A methionine at the very start of the chain is the most distinctive residue of this site on a bacterial YciI family protein. The starting antibody Fv met it with both its heavy chain (HC) and its light chain (LC). All structures and binding effects described here came from computation rather than measurement.

Target: MISRHFLRLKEYTEKGKVILAGRTLNDDDTGFGIVIFEAENETSAKQFMKDDPAISEGMMEGTLFPYRVALMRE

Starting design: VH: EVQLVESGGGLVQPGGSLRLSCAASGYISSLSSMNWVRQAPGKGLEWVGDIFPLKDIINYNQNFKDRFTISRDKSKNTAYLQMNSLRAEDTAVYYCAREAELDFGMYAMAYWGQGTLVTVSS VL: DIQMTQSPSSLSASVGDRVTITCRASESSSDSKYAVWNWFQQKPGKAPKLLIYSTDKLASGVPSRFSGSGSGTDFTLTISSLQPEDFATYYCHQDLKSTIAFGQGTKVEIK

Modelled complex:
Amino acid sequence: MISRHFLRLKEYTEKGKVILAGRTLNDDDTGFGIVIFEAENETSAKQFMKDDPAISEGMMEGTLFPYRVALMRE
Amino acid sequence: EVQLVESGGGLVQPGGSLRLSCAASGYISSLSSMNWVRQAPGKGLEWVGDIFPLKDIINYNQNFKDRFTISRDKSKNTAYLQMNSLRAEDTAVYYCAREAELDFGMYAMAYWGQGTLVTVSS
Amino acid sequence: DIQMTQSPSSLSASVGDRVTITCRASESSSDSKYAVWNWFQQKPGKAPKLLIYSTDKLASGVPSRFSGSGSGTDFTLTISSLQPEDFATYYCHQDLKSTIAFGQGTKVEIK
């Protein structure tokens, strides 16, 4: 069920739109995932998030934050 | 290791109802779907439906949506299949199957119970 | 609804033979682009066992003589050198959006 979400993120990481994607490894109710991606504006960012199968099918909820990458290793 | 045990199968008359249980031992991730799959005697596998634990999202094979209901009890680590208006063609072994994360982000039905037999006959 | 058709429905082969089983989905769409393809083995009286996940990845403990391949709507399970313990029925499986389907199965009999 969640595999389709991962395959989409993998594709867009390979295309360069997604900068990184991951999730916490804790086994309780406080776990979450992080996807950092580029978009032209807030509207297109919301659409990219809503097109994720995990979100569009109600499996997860997404919250969008404007974010700037200050440091990243090679 | 996760182990799954189905129970609740038996003989029931057409039009009757039966509730199957799938008890899990061990931790079940909220990202690992629990599936019901049935197999009629001499026939192939047929997906009945699943439940995604994180938000209790339930999906059904459309052939069963009117008569079957999937639920779970988090405190008992148990999923249920409520079957109503049973017909002779519902005679099958009913399996529960759990997704496991086999590669990071990739899930598949790696854990299966032994199955429980439901027989619907007059 | 997506229907999965396996070919052949049954086959008989000798130990050491190369065996190929194909599976075709009834439709291809943008949603099927991210469909997840798996293969299961089932022996009489036993629950199914996962062999291949995500098109071509071996599940834990599965011998390397098993391999998967495919794209779009056409997928293949190959057994490079059939062994006596491979006598079983094989099912393809697709996980897509709100539709999950198994193929009708391929029974492999060893001569």

Antibody residues are marked HC or LC and numbered sequentially along each chain, while unmarked residues belong to the target. At the outset, HC Glu99 and LC Asp95 hydrogen-bonded to the backbone of Met1, and HC Phe52 lay against Met1, Ile2 and Met59. HC Met106, HC Tyr107 and LC Tyr34 lined the adjoining helix.

## Variant 1

HC Leu31Arg + HC Ser33Gly + HC Gly105Phe + LC Leu96Phe was far inferior to the starting design by the score. The complex could not be modelled reliably, so only the old contacts offer clues. HC Leu31 had rested on target Arg23, which might repel an arginine, and HC Gly105 had grazed Ile2, Ser3, Phe6 and Arg23, perhaps leaving no room for a ring.

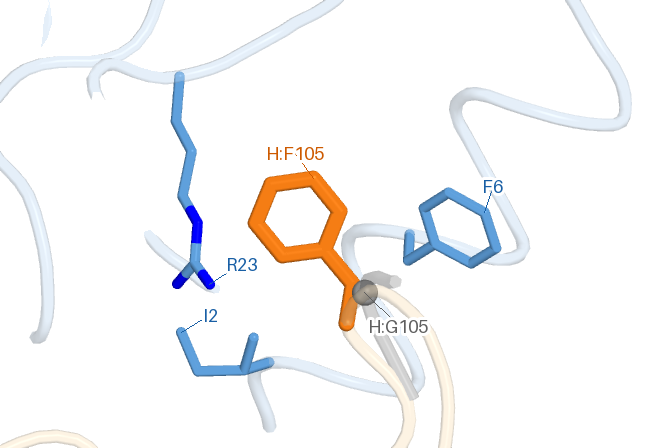
HC Gly105Phe, with the old residue in gray, the new side chain in orange and target Ile2, Phe6 and Arg23 in blue. Throughout, dashed lines are the polar contacts of just the one model drawn; the text follows the consensus of the predictions, so the two can differ.

## Variant 2

With HC Asn59Gln + HC Tyr107His, the antibody was expected to be a weaker binder than the start. The glutamine settled against target Met1, and the histidine preserved the tyrosine's contact with Ile2 and backbone hydrogen bond to Ser3. The cost may have arisen nearby, where HC Glu99 lost its bond to Met1.

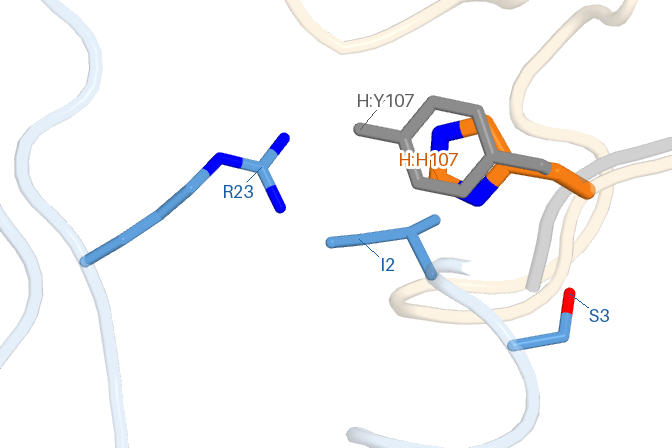
HC Tyr107His beside target Ile2, Ser3 and Arg23.

## Variant 3

HC Leu31Val + HC Phe52Tyr + HC Gly105Val was expected to give a much weaker binder. No trustworthy structure emerged. The added hydroxyl may have suited the nonpolar Met1, Ile2 and Met59 poorly, or a branched valine may have crowded the space around HC Gly105.

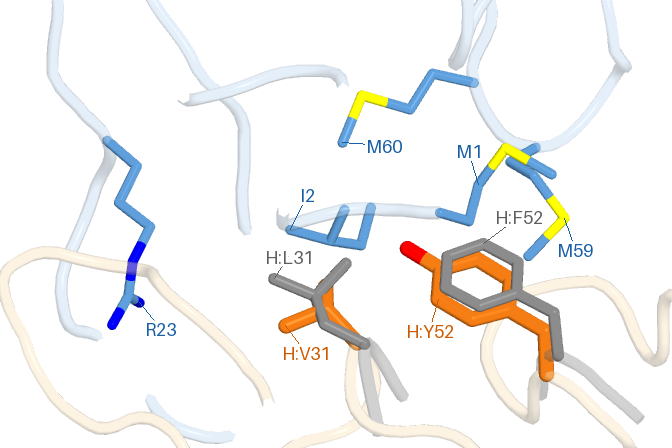
HC Phe52Tyr + HC Leu31Val with target Met1, Ile2, Arg23, Met59 and Met60.

## Variant 4

By the score, HC Leu54Phe + HC Ile57Ala + LC Leu96Arg was about level with the start, which stayed in place. The phenylalanine remained peripheral, and the alanine touched target Met59 where isoleucine had touched Gly58. New backbone hydrogen bonds, from LC Arg96 to Arg4 and LC Ser98 to Glu57, may have offset the loss of the bond between HC Glu99 and Met1.

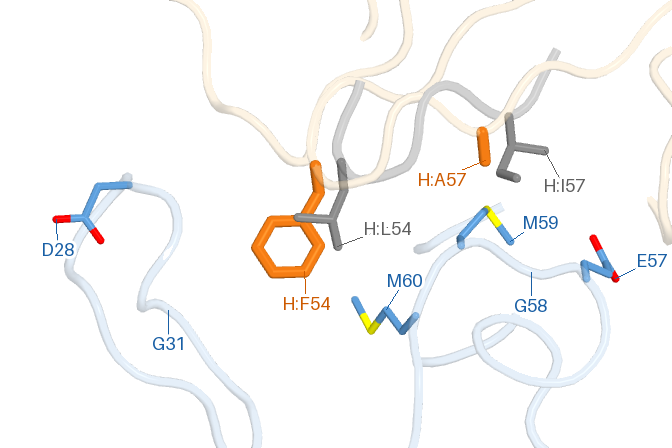
HC Ile57Ala + HC Leu54Phe near target Gly31, Gly58, Met59 and Met60.

## Variant 5

HC Asn59Lys + HC Tyr107Gln + LC Tyr34Ile was inferior by the score. The lysine paired with target Glu57 but approached the positive Arg4, and the glutamine gave up packing against Ile2. Isoleucine still covered Arg4, Leu7 and Arg8, yet had no hydroxyl to offer Glu11. LC Lys33 also lost its salt bridge to Glu11, and HC Phe52 and HC Glu99 let go of Met1.

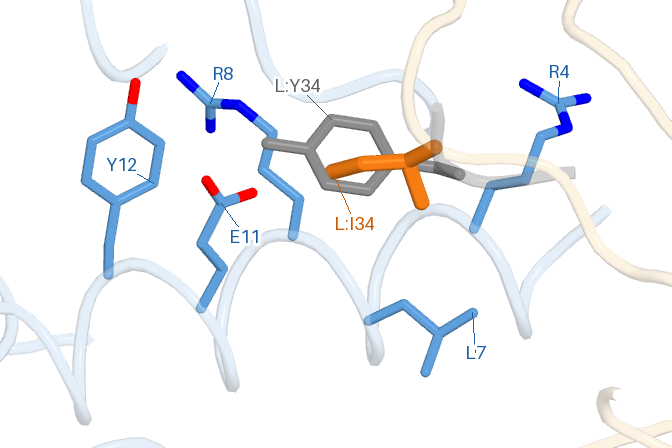
LC Tyr34Ile against target Arg4, Leu7, Arg8 and Glu11.

## Variant 6

HC Ser30Arg + HC Ile57Val + LC Leu96Lys was superior by the score and became the best design so far. Where serine had made no lasting contact, the long, positive arginine reached Asp29 in an acidic target loop. That salt bridge is the likeliest explanation, though it was not tested alone. The valine loosened contact with Gly58, and the lysine, like the leucine before it, only brushed Arg4.

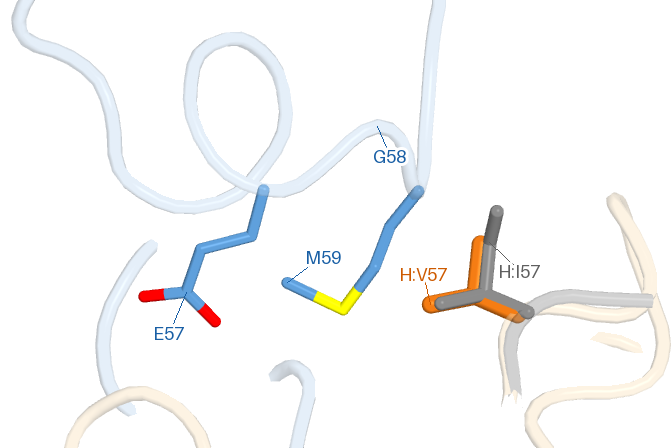
HC Ile57Val beside target Glu57, Gly58 and Met59.

## Variant 7

Adding HC Asp50Ser + HC Glu99Arg + HC Phe104Tyr + LC Lys97Arg to that design was expected to make a far weaker binder. Its placement on the target was uncertain. The phenylalanine had contacted Arg23, the lysine Glu57, and both acids Met1. Removing those acids and adding a positive charge plausibly spoiled the setting for the start of the target chain.

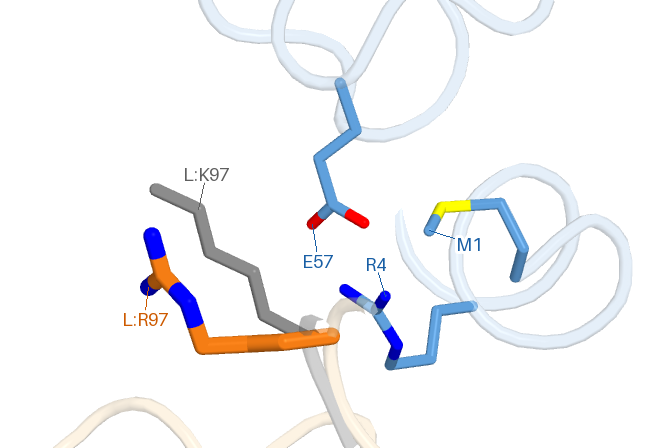
LC Lys97Arg with target Met1, Arg4 and Glu57.

## Variant 8

HC Lys55Arg + HC Phe104Ile was expected to yield a stronger binder, and both substitutions were carried forward. Arginine kept the salt bridge to target Glu61, extended its packing from Met59 to Met60 and Glu61, and hydrogen-bonded to the Gly58 backbone. Its broad guanidinium group seems well suited to this loop.

The isoleucine may share the credit, having swapped contact with Arg23 for the nonpolar Phe6. Elsewhere, HC Ser33 closed on Met1 and HC Val57 on Gly58, while LC Val36 left Ser3.

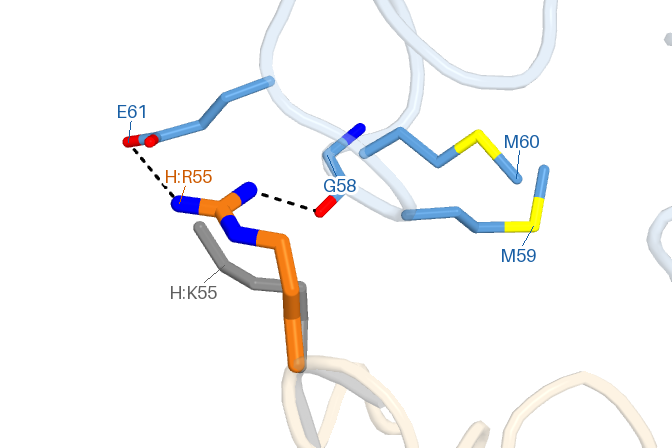
HC Lys55Arg along target Gly58, Met59, Met60 and Glu61.

## Variant 9

Against the new best design so far, HC Ser33Tyr + HC Tyr107Ile + LC Lys96Gln was far inferior by the score. The substituted positions kept their contacts, and the new tyrosine even added target Met59. However, HC Phe52 lost Met1 and Ile2, and HC Glu99 lost its bond to Met1, suggesting that the bulky ring displaced its neighbours.

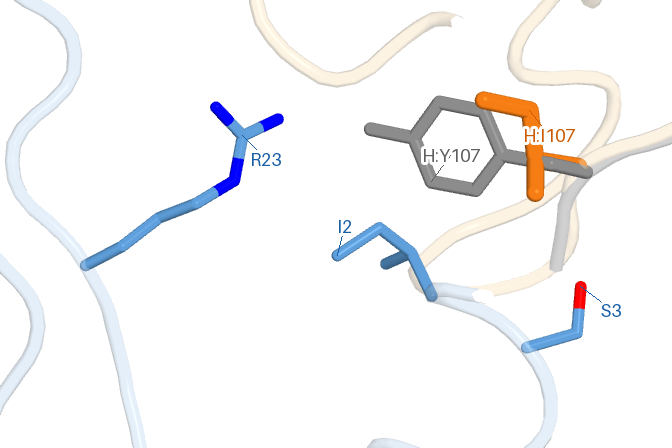
HC Tyr107Ile next to target Ile2, Ser3 and Arg23.

## Variant 10

LC Ser32Gly + LC Asp95Glu left the score essentially unchanged and was not kept. Neither serine nor glycine engaged the target steadily. The longer glutamate retained the hydrogen bond to Met1 and gained packing there but surrendered a salt bridge with Arg4, apparently an even trade.

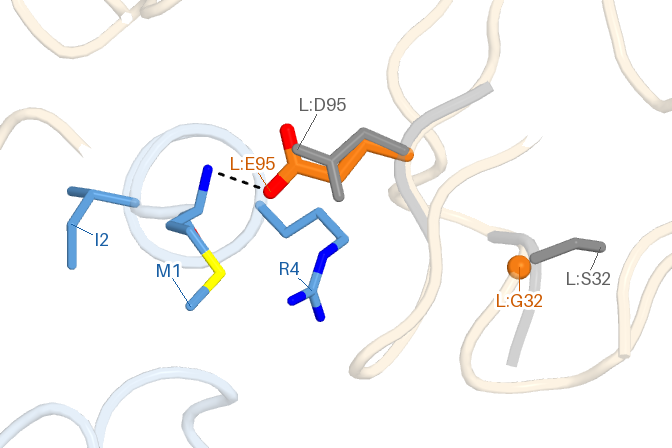
LC Asp95Glu + LC Ser32Gly with target Met1, Ile2 and Arg4.

## Variant 11

The combination HC Leu31Asn + HC Ile104Leu + LC Tyr34Arg + LC Ala35Pro was expected to be a much weaker binder. Leucine still reached target Phe6, but asparagine largely lost Arg23, and proline made no steady contact. The arginine paired with Glu11 while losing Arg4 and bringing its charge close to Arg8. That repulsion, along with HC Ser33 and HC Glu99 parting from Met1, may have outweighed a new salt bridge from LC Asp31 to Arg4.

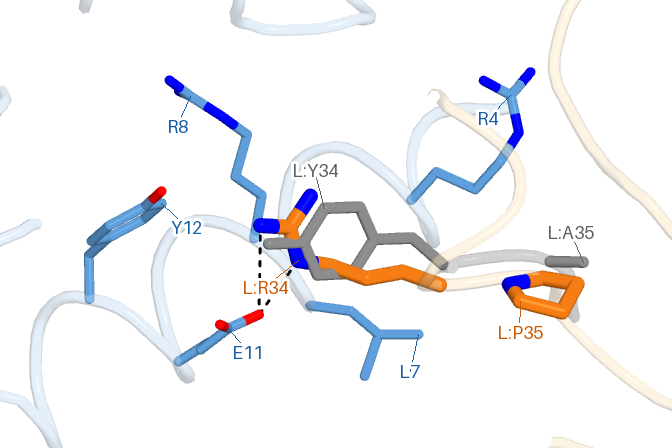
LC Tyr34Arg + LC Ala35Pro beside target Arg4, Leu7, Arg8 and Glu11.

## Variant 12

HC Ser33Tyr + HC Arg55Leu + LC Tyr34Asn + LC Asp95Lys came out far inferior by the score. Without a dependable structure, the cause is uncertain. The substitutions removed the arginine paired with target Glu61, took the aromatic ring off the helix, reversed a charge beside Met1 and Arg4, and added bulk near Met1.

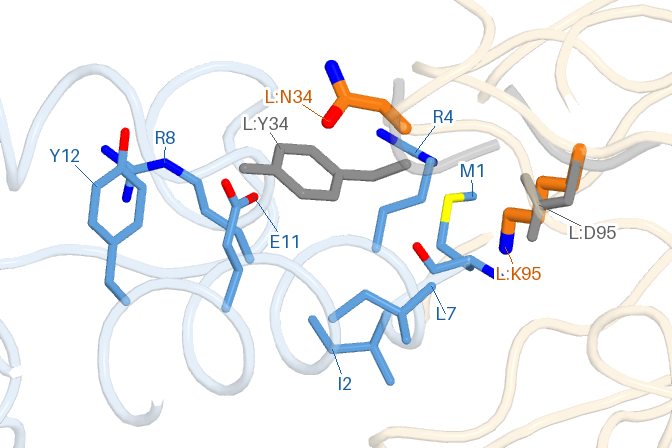
LC Tyr34Asn + LC Asp95Lys, overlaid on the earlier design's pose, with target Met1, Arg4, Leu7, Arg8 and Glu11.

## Variant 13

For HC Leu54Phe + LC Tyr34Asp + LC Lys97Ala, the expectation was a weaker binder. The phenylalanine again only skimmed the target. The short aspartate abandoned nearly all of the tyrosine's helix contacts, and alanine scarcely reached Glu57. Lost packing probably mattered, and HC Glu99 once more lost its bond to Met1.

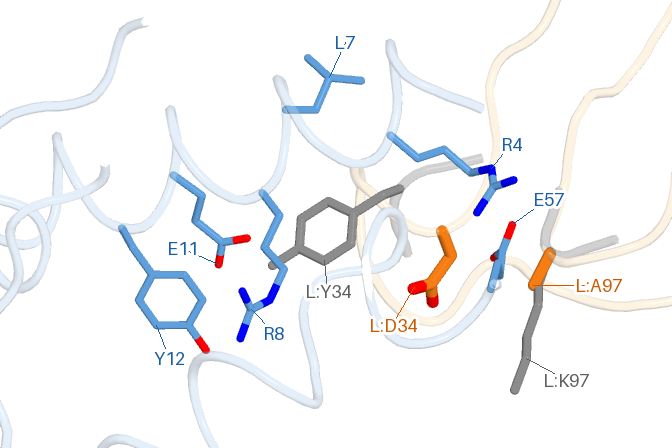
LC Tyr34Asp + LC Lys97Ala with target Arg4, Leu7, Arg8, Glu11 and Glu57.

## Variant 14

HC Leu102Val + LC Ala59Gln + LC Asp95Glu + LC Ser98Asn was superior by the score and took over as the best design so far. The contacts do not explain why. The valine and glutamine had no steady target partner, the asparagine only grazed Arg4 and Glu57, and the glutamate repeated the trade seen in variant 10. HC Ile104 even lost its packing against Phe6, as did HC Glu99 against Met1, though its hydrogen bond survived.

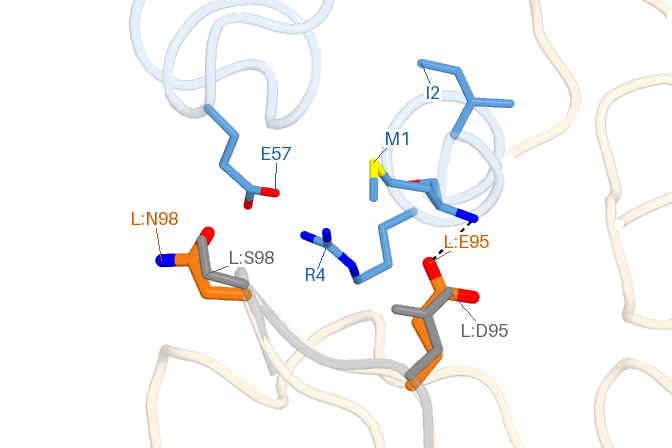
LC Asp95Glu + LC Ser98Asn near target Met1, Ile2, Arg4 and Glu57.

## Variant 15

Built on that design, HC Leu31Tyr + HC Val57Ile + HC Tyr107Thr + LC Lys33Tyr was expected to be a far weaker binder. HC Tyr31 added contact with target Met60, but the isoleucine lost Met59, and the threonine lost Ile2 and the bond to Ser3. Replacing the lysine removed the salt bridge to Glu11, while HC Lys74 took over Asp29 from HC Arg30. The losses along the helix seem the likeliest cause.

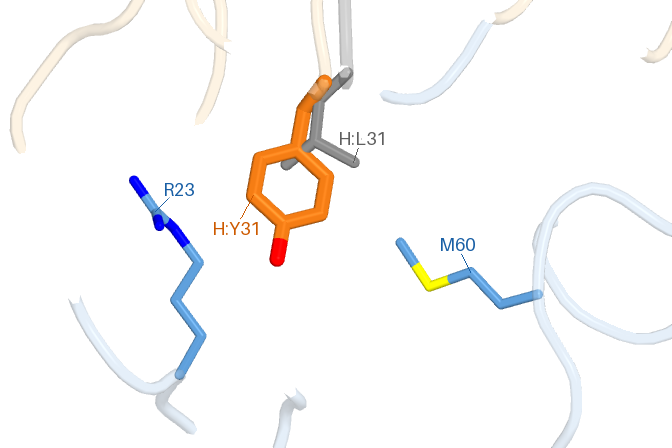
HC Leu31Tyr with target Arg23 and Met60.

## What the predictions favor

Variant 14 was the best overall, with a confidently modelled interface, and was expected to be a far stronger binder than the start. It carried HC Ser30Arg + HC Lys55Arg + HC Ile57Val + HC Leu102Val + HC Phe104Ile + LC Ala59Gln + LC Asp95Glu + LC Leu96Lys + LC Ser98Asn.

Final design: VH: EVQLVESGGGLVQPGGSLRLSCAASGYISRLSSMNWVRQAPGKGLEWVGDIFPLRDVINYNQNFKDRFTISRDKSKNTAYLQMNSLRAEDTAVYYCAREAEVDIGMYAMAYWGQGTLVTVSS VL: DIQMTQSPSSLSASVGDRVTITCRASESSSDSKYAVWNWFQQKPGKAPKLLIYSTDKLQSGVPSRFSGSGSGTDFTLTISSLQPEDFATYYCHQEKKNTIAFGQGTKVEIK

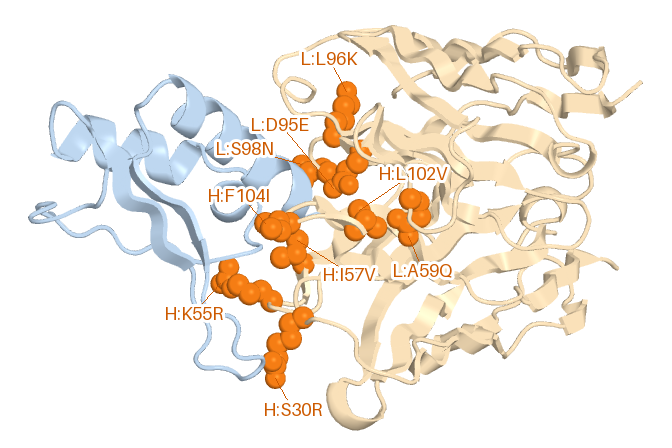
The final complex, with the target in pale blue, the binder in pale orange and side chains that differ from the start as orange spheres.

The predictions favor a binder that encloses target Met1, with acids at HC 99 and LC 95 bonding to its backbone, phenylalanine at HC 52 against it and a small residue at HC 33. Aspartate and glutamate both served at LC 95. The HC Glu99 bond vanished in many inferior variants, though also in one that held level.

Along the helix, they favor large side chains: methionine at HC 106 against Phe6 and Leu7, tyrosine at HC 107 over Ile2, and tyrosine at LC 34 spanning Arg4 to Glu11. Around this core they favor complementary charges, with HC Arg30 facing Asp29, HC Arg55 facing Glu61, HC Glu101 facing Arg23 and LC Lys33 facing Glu11.

Because substitutions always came in groups, the cautions are inferences. The predictions argue against replacing either helix-facing tyrosine or HC Leu31, adding bulk at HC 33 or HC 105, and putting positive charges in place of the acids that hold Met1.